The starting design is a 93-residue minibinder that lays two helices against an acyl-CoA thioesterase from Gammaproteobacteria. All structures and outcomes here are computed predictions, and none has been measured.

Target sequence: MAEMTDYAAVFVHRFPMAVRWGDMDAYGHVNNVNFLRYFESGRVAYAQEAYDHPVGANGENVILADTQCSFKRQLHYPGDITILSRTSRVGRTSMTMEQIIVQGDGALVATSRSVMVWFDFRSQRPVPVPDSLKSRLRRYEAALPEGL

Starting design: SIEKVLERAKEPVEEFVNKGNIKLAKVQIKQAVKLLNFHIDDLEEFKKYLEELKKEIEEIINKANLSEEAKEELRKALEEAVKEGIKEAEEEQ

Folding the sequences together gives this model.
């Protein structure tokens, strides 16, 4: 069942949202593709706050290079969920983001692990994660990201 | 807005206090102060809103269905978190 007591405590960023009636398929459950959209909503909100880079502020921004999801529990309309997000690792040009979705009772619904790359759109190349971003993450995250 | 940050900061505190999870409630009290500091650069403004956050968390603790011993443990954690938060904010100047 839900074993999220200690794990959830490391997530500073919480994005609440409601399941929409239209998110369900004909079988009466939220279609799995919509979980990816929920994770995306949480990821965008997280990046705006933690990374302070909603849109290429200096010609550089994050791009999603890889994402993996595990589905633990079906969702139904109506229902309230929260997407929890954190940066778990910072590499030279990349960040690893971990996300979970929980229901109002704290039950774990889904997990996600994504690799984000710091990218310069002019040169079309990955570039090093800025020191300013590393400093922000040290101040922001409850658990210090690996590599910092 | 800072008002939204205050609401976000106190919500996990309220959740774990009301569930009686004292260990995690203490963690969330510390995180609430840290989140407020993250969003407020001005020291005097931070102290102002930190006092407001402190009062709101005290109210959550006082209303909780917990033993007086547990409530006092949380109050001590809150005092410590506030002191640490002010110290860290001052060092950032």
């Amino acid at each position: 069942m839900a074993e999220m007591t200690d794990y959830a405590a490391v997530f500073v960023h919480r994005f609440p949202m409601a399941v929409r009636w239209g998110d369900m398929d004909a079988y009466g459950h939220v279609n799995n593709v919509n979980f990816l959209r929920y994770f995306e909503s949480g990821r965008v909100a997280y990046a705006q706050e933690a990374y302070d880079h909603p849109v290429g502020a200096n010609g550089e921004n994050v791009i999603l290079a890889d994402t993996q999801c595990s589905f633990k529990r079906q969702l139904h309309y109506p229902g309230d969920i929260t997407i929890l997000s954190r940066t778990s690792r910072v590499g030279r040009t990349s960040m690893t983001m971990e996300q979970i979705i929980v229901q109002g009772d704290g039950a774990l619904v889904a997990t996600s692990r994504s690799v984000m790359v710091w990218f310069d759109f002019r040169s079309q190349r990955p570039v090093p994660v800025p020191d300013s971003l590393k400093s922000r993450l040290r101040r922001y995250e409850a658990a210090l990201p690996e590599g910092l | 807005s800072i008002e939204k940050v205050l609401e976000r900061a106190k919500e996990p505190v309220e959740e774990f206090v009301n569930k009686g999870n004292i260990k995690l409630a203490k963690v969330q009290i510390k995180q609430a102060v840290k989140l407020l500091n993250f969003h407020i650069d001005d020291l005097e403004e931070f102290k102002k809103y930190l006092e407001e956050l402190k009062k709101e968390i005290e109210e959550i603790i006082n209303k909780a269905n917990l033993s007086e011993e547990a409530k006092e443990e949380l109050r001590k954690a809150l005092e410590e978190a506030v002191k640490e938060g002010i110290k860290e904010a001052e060092e950032e100047q």

On the binder's first helix, Arg8 forms a salt bridge with target Glu49, while Pro12 and Glu15 meet target Arg14. The second helix runs from Leu24, against target Asp6, to Phe38 and His39, which rest on the target's Arg136, Arg139, Tyr140 and Glu49. Each trial changes the current lead, initially this design, and is judged against it.

## Trial 1: Leu24Val

Binder Leu24 packs against target Asp6. What does the shorter valine do here?

It is predicted to impair binding. Val24 rests on target Thr5 instead. The binder's Gln28 and Lys34 switch backbone partners, and its Glu92 gains a salt bridge with target Arg139, but this rearrangement apparently does not pay.

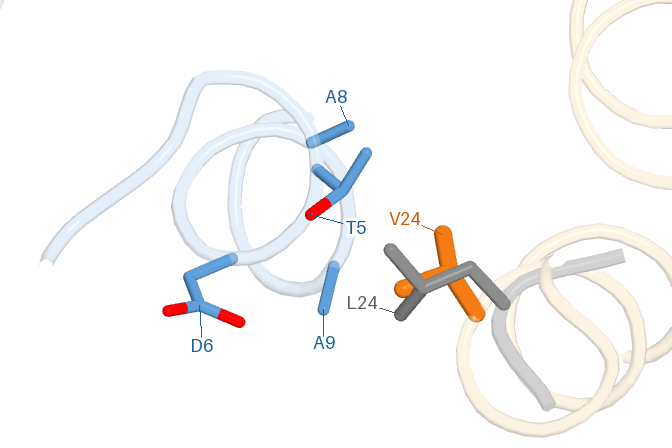
Leu24Val near target Thr5 and Asp6, with the old side chain gray, the new one orange and target residues blue. Dashes in these pictures mark polar contacts in a single prediction; a bond that most other predictions lack is treated as absent in the text.

## Trial 2: Leu24His

How does a polar ring fare in place of the same leucine beside target Asp6?

The variant is expected to be a weaker binder. His24 also moves to target Thr5, and binder Lys34 loses its hydrogen bond to the backbone of target Glu141, possibly part of the cost.

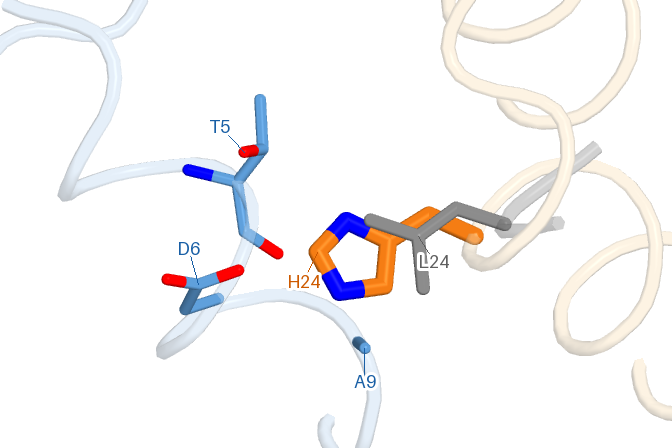
Leu24His with target Thr5, Asp6 and Ala9.

## Trial 3: Gln28Leu + Lys34Ala

Binder Gln28 and Lys34 hydrogen-bond to the backbone of target Ala9 and Glu141, respectively. What follows when both become nonpolar?

A large loss is predicted, with no reliable placement of the binder. Neither new side chain can donate a hydrogen bond, a plausible cause, though their effects cannot be separated.

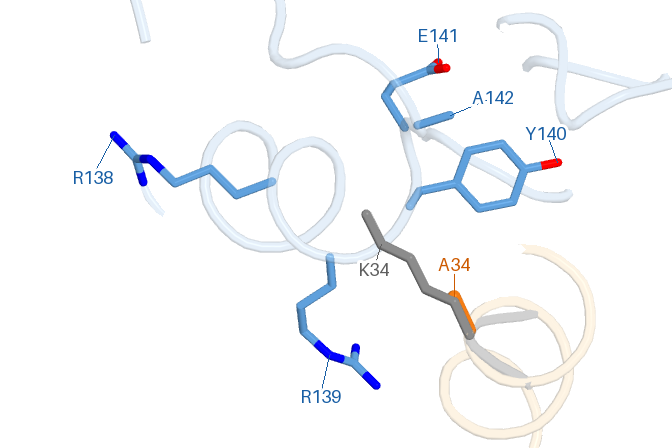
Lys34Ala laid onto the earlier pose, near target Arg139, Tyr140 and Glu141.

## Trial 4: Asn21Thr

Asn21, in a binder loop, has no consistent target contact. Does swapping it for threonine matter?

The result is a predicted loss, and the pose becomes uncertain. Contacts do not explain this; asparagine may suit the loop's shape.

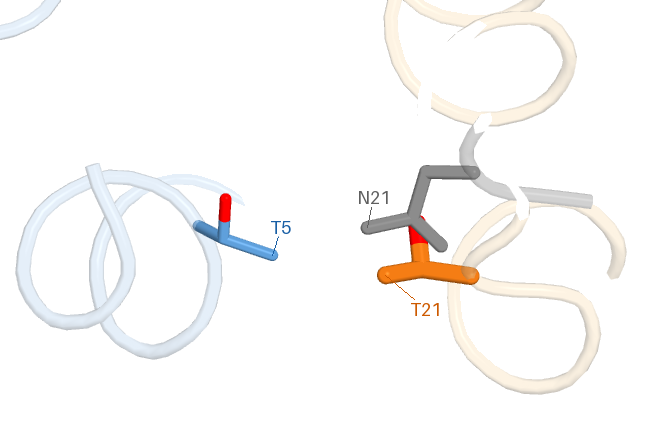
Asn21Thr near target Thr5.

## Trial 5: Asn21Arg

What if that same unengaged asparagine becomes a long, charged arginine?

This is predicted to impair binding. Arg21 only grazes target Thr5. Binder Glu92 pairs with target Arg139, while binder Lys34 releases target Glu141. The extra reach seems to buy little.

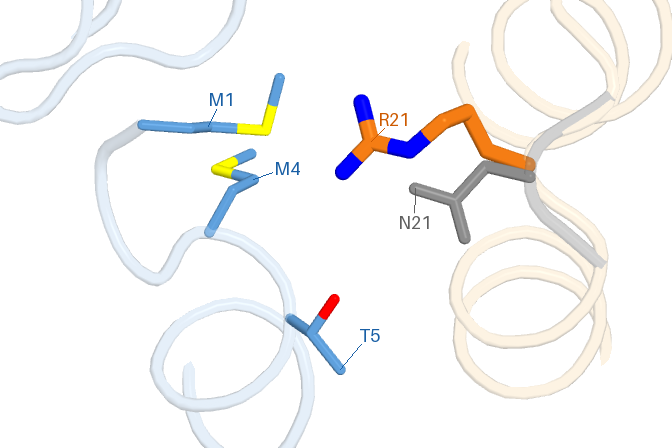
Asn21Arg near target Met1, Met4 and Thr5, with the old binder laid onto the new pose.

## Trial 6: Leu24Val + Gln28Glu

Binder Leu24 touches target Asp6, and Gln28 bonds to the backbone of target Ala9. How do valine and glutamate do together?

The pair brings a predicted gain and becomes the current lead. The pose shifts: Val24 packs on target Met4 and Thr5, and Glu28 forms a salt bridge with target Arg14, replacing binder Glu15. Binder Phe16, Lys19 and Asn21 engage the target's Gly104–Asp105 loop, while contacts with target Glu141 and Ala142 lapse. Since valine alone lost ground, glutamate probably tips the balance by favoring this new seating.

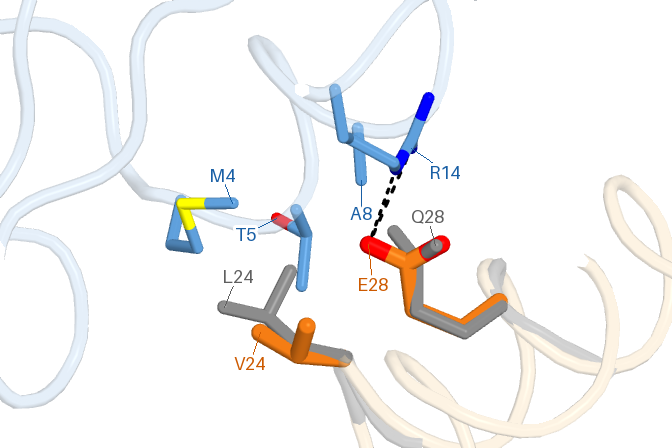
Leu24Val + Gln28Glu with target Met4, Thr5 and Arg14, the old binder laid onto the new pose.

## Trial 7: Phe38Leu

Binder Phe38 packs against target Arg136, Arg139 and Tyr140, and its backbone bonds to Arg139. What happens with leucine?

The variant is expected to be a much weaker binder, and no dependable pose emerges. Leucine is hydrophobic but lacks the flat aromatic face that likely suits these arginines and the tyrosine.

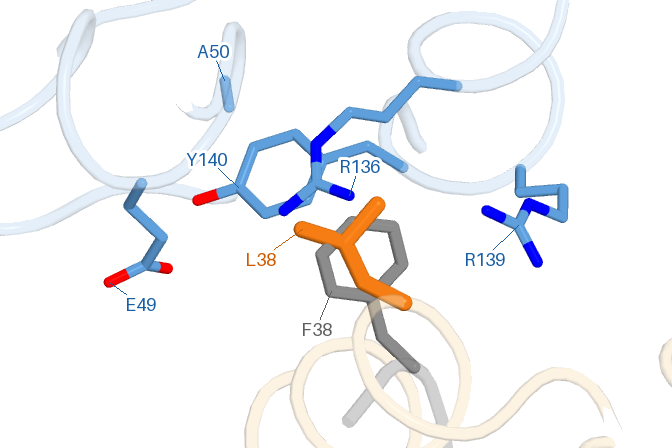
Phe38Leu with target Arg136, Arg139 and Tyr140.

## Trial 8: Val27Leu + Gln31Glu

Binder Val27 packs on target Ala8 and Ala9, and Gln31 hydrogen-bonds to their backbone. What do added bulk and negative charge bring?

They bring a large predicted loss and an unresolved pose. Leucine may crowd the alanines, and glutamate cannot donate hydrogen bonds to backbone carbonyls. Either could be responsible.

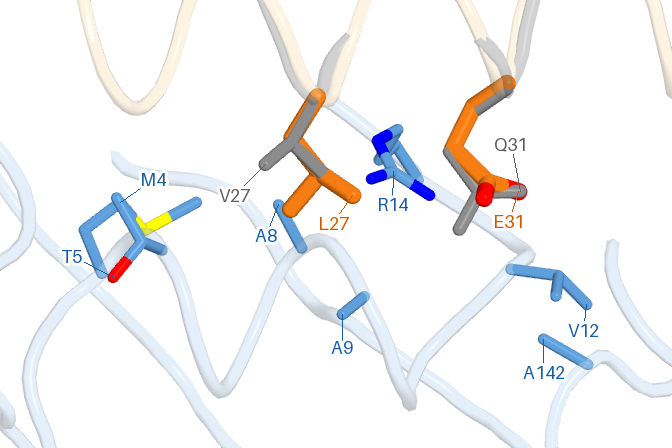
Val27Leu + Gln31Glu laid onto the earlier pose, near target Ala8, Ala9 and Val12.

## Trial 9: Phe16Asn + Phe38Tyr

Binder Phe16 lies against target Met4 and Asp105, and Phe38 against target Arg136, Arg139 and Tyr140. How does making both more polar turn out?

It is predicted to impair binding severely, leaving the binder without a trustworthy position. Asparagine gives up a ring, and tyrosine's hydroxyl may fit poorly, but neither change is tested alone.

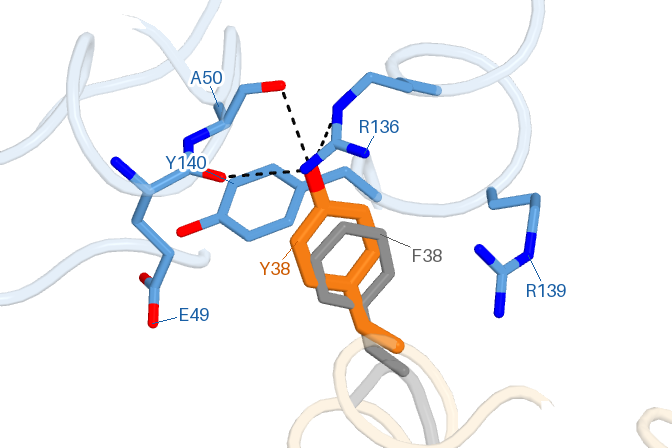
Phe38Tyr with target Arg136, Arg139 and Tyr140.

## Trial 10: Lys23Ala

Binder Lys23 forms a salt bridge with target Glu3. What is the effect of trimming it to alanine?

The variant is expected to be a stronger binder and becomes the current lead. Ala23 merely brushes target Thr5, so contacts do not explain the gain. An exposed salt bridge may be worth little, and alanine favors helices.

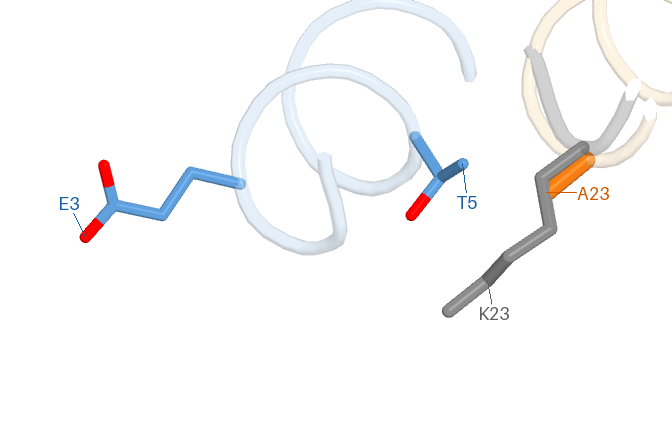
Lys23Ala with target Glu3 and Thr5.

## Trial 11: Val24Asn + Gln31Lys

Binder Val24 packs on target Met4 and Thr5, while Gln31 bonds to the backbone of target Ala8 and Ala9. What comes of asparagine and lysine there?

The outcome is a large predicted loss. Lys31 bonds to the backbone of target Ala8 and Phe11 and packs on Val12 and Ala142, but Asn24 keeps only target Thr5. The pose shifts, and binder Phe16, Lys19 and Val27 each lose a contact. Polar asparagine may be a poor partner for the target's methionine.

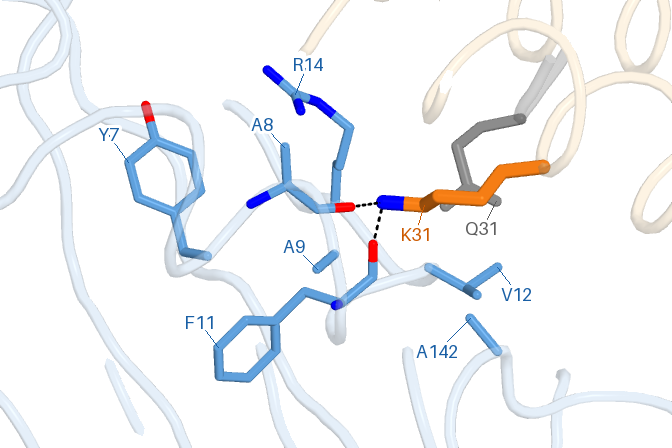
Gln31Lys with target Ala8, Phe11, Val12 and Ala142.

## Trial 12: Phe16Leu + Lys19Arg

Binder Phe16 touches target Met4 and Asp105, and Lys19 bonds to the backbone of target Gly104. How do two conservative changes fare?

Together they are predicted to impair binding sharply. Arg19 keeps the bond and adds packing on target Gly104, whereas Leu16 makes no lasting contact. The missing ring is the likelier cause, though it is not isolated.

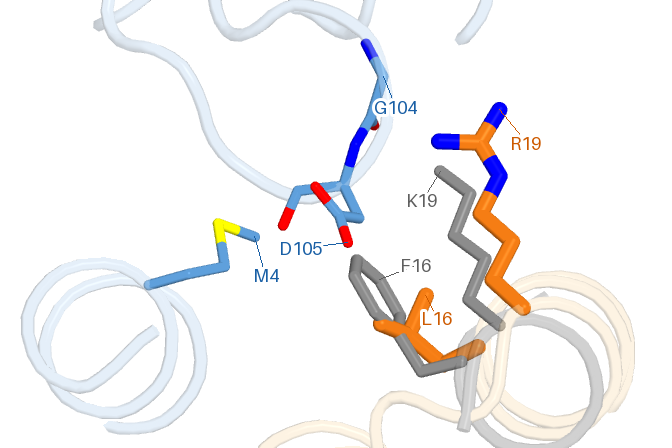
Phe16Leu + Lys19Arg with target Met4, Gly104 and Asp105.

## Trial 13: Pro12Glu + Phe16Lys

Binder Pro12 packs on target Arg14, and Phe16 on target Met4 and Asp105. What if each takes a charge opposite to its charged neighbor?

A much weaker binder is expected. Neither salt bridge forms: Glu12 hardly reaches target Arg14, and Lys16 finds no stable partner. Hydrogen bonds from binder Lys19 and His39 also vanish. Packing seems to have been given up for nothing.

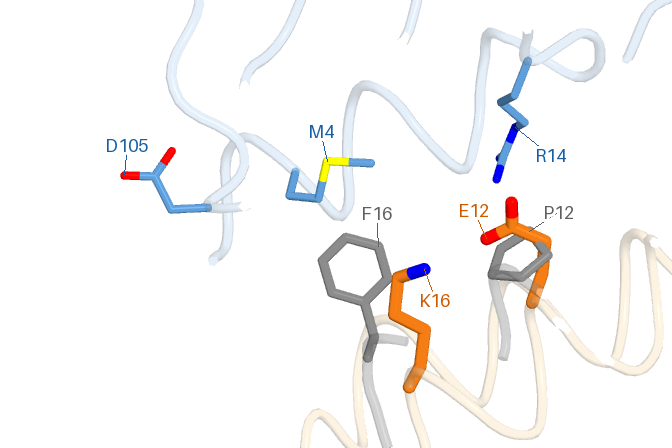
Pro12Glu + Phe16Lys with target Met4, Arg14 and Asp105.

## Trial 14: Val17Ala + Gln31Lys

Binder Val17 has no regular target contact, and Gln31 bonds to the backbone of target Ala8 and Ala9. What does pairing alanine with lysine do?

It is predicted to improve binding, and both changes enter the current lead. Ala17 stays out of contact. Lys31 bonds to the backbone of target Ala8 and Phe11 and packs on Ala8 and Val12. Binder Glu15 takes target Arg14 back from Glu28, and binder Phe16 leaves target Asp105. Lysine plausibly offers both a donor and a nonpolar stem, and this points to Asn24 as the trouble in trial 11, but Ala17 may contribute too.

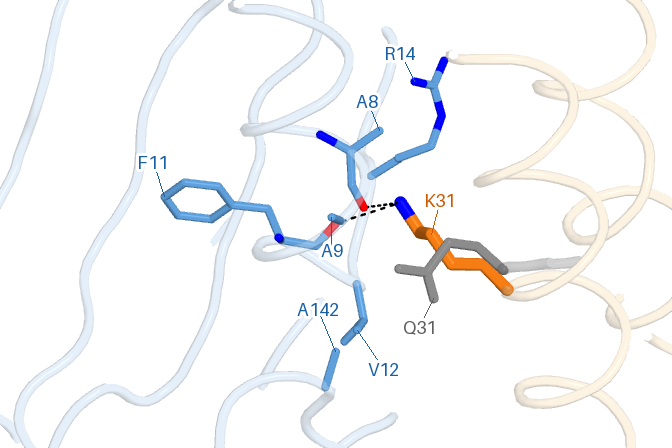
Gln31Lys with target Ala8, Phe11 and Val12.

## Trial 15: Val24Leu + Lys31His

Binder Val24 rests on target Met4 and Thr5, and Lys31 engages target Ala8, Phe11 and Val12. What happens with leucine and histidine?

A large loss is predicted. Leu24 keeps both partners; His31 bonds to target Ala8 and packs on Ala9 and Val12, but misses Phe11. Binder Glu28 and Lys34 gain polar contacts, yet its Pro12 and Glu15 lose target Arg14, and its Phe16 loses target Met4. One or both changes may unseat the first helix.

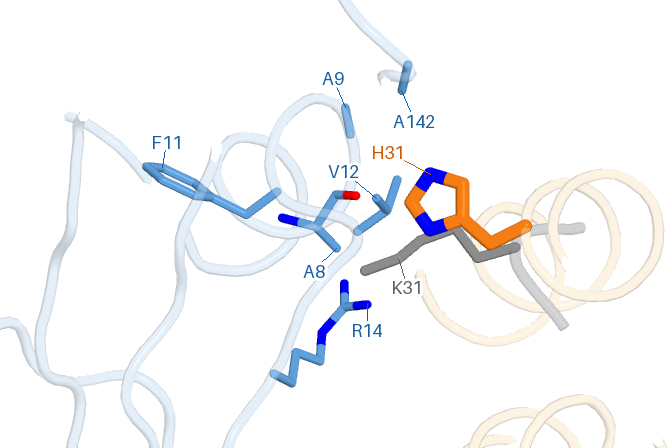
Lys31His with target Ala8, Ala9, Phe11 and Val12.

## Trial 16: Phe38Gln

Binder Phe38 still sits against target Arg136, Arg139 and Tyr140. How does a flexible hydrogen-bonding glutamine compare?

It is expected to be a far weaker binder, with no settled pose. As with leucine, losing the aromatic face is the probable reason.

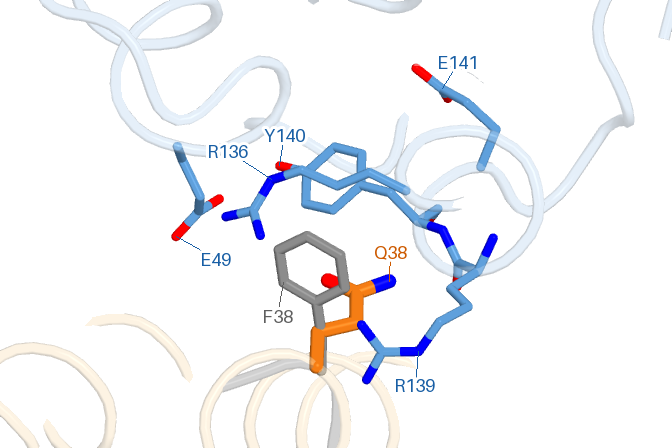
Phe38Gln laid onto the earlier pose, near target Arg136, Arg139 and Tyr140.

## What the predictions favor

The best design comes from trial 14 and carries Val17Ala + Lys23Ala + Leu24Val + Gln28Glu + Gln31Lys. It is expected to be a much stronger binder than the start, with a confidently modelled interface.

Final design: SIEKVLERAKEPVEEFANKGNIAVAKVEIKKAVKLLNFHIDDLEEFKKYLEELKKEIEEIINKANLSEEAKEELRKALEEAVKEGIKEAEEEQ

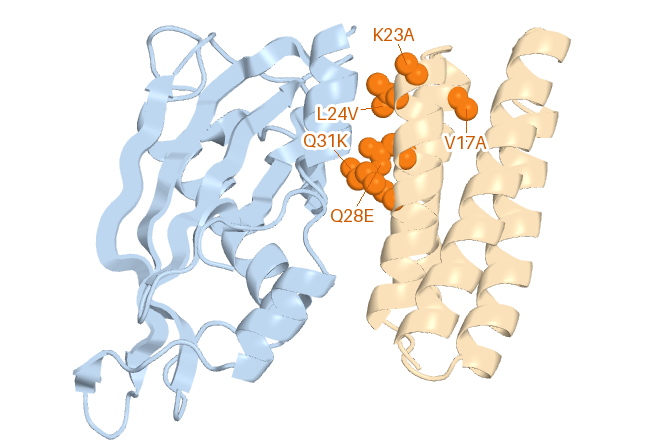
The final complex, with the target pale blue, the binder pale orange and changed side chains as orange spheres.

The predictions favor phenylalanine at binder position 38, against target Arg136, Arg139 and Tyr140, and at 16, against target Met4, although position 16 was only changed in pairs. Between them, compact nonpolar valines at 24 and 27 cover target Met4, Thr5, Ala8 and Ala9. Position 31 suits a long donor such as lysine, reaching the backbone of target Ala8 and Phe11. Glutamate at 28 is favored alongside Val24 even though its salt bridge does not persist, as are alanine at 23 and asparagine at 21.

Polar contacts complete the modelled interface: binder Arg8 and His39 with target Glu49, binder Glu15 (beside Pro12) with target Arg14, binder Lys19 with target Gly104 and Asp105, and binder Asp41 with target Arg139. The predictions argue against removing either phenylalanine, putting polar residues at 24, or trading packing for charges that only look complementary.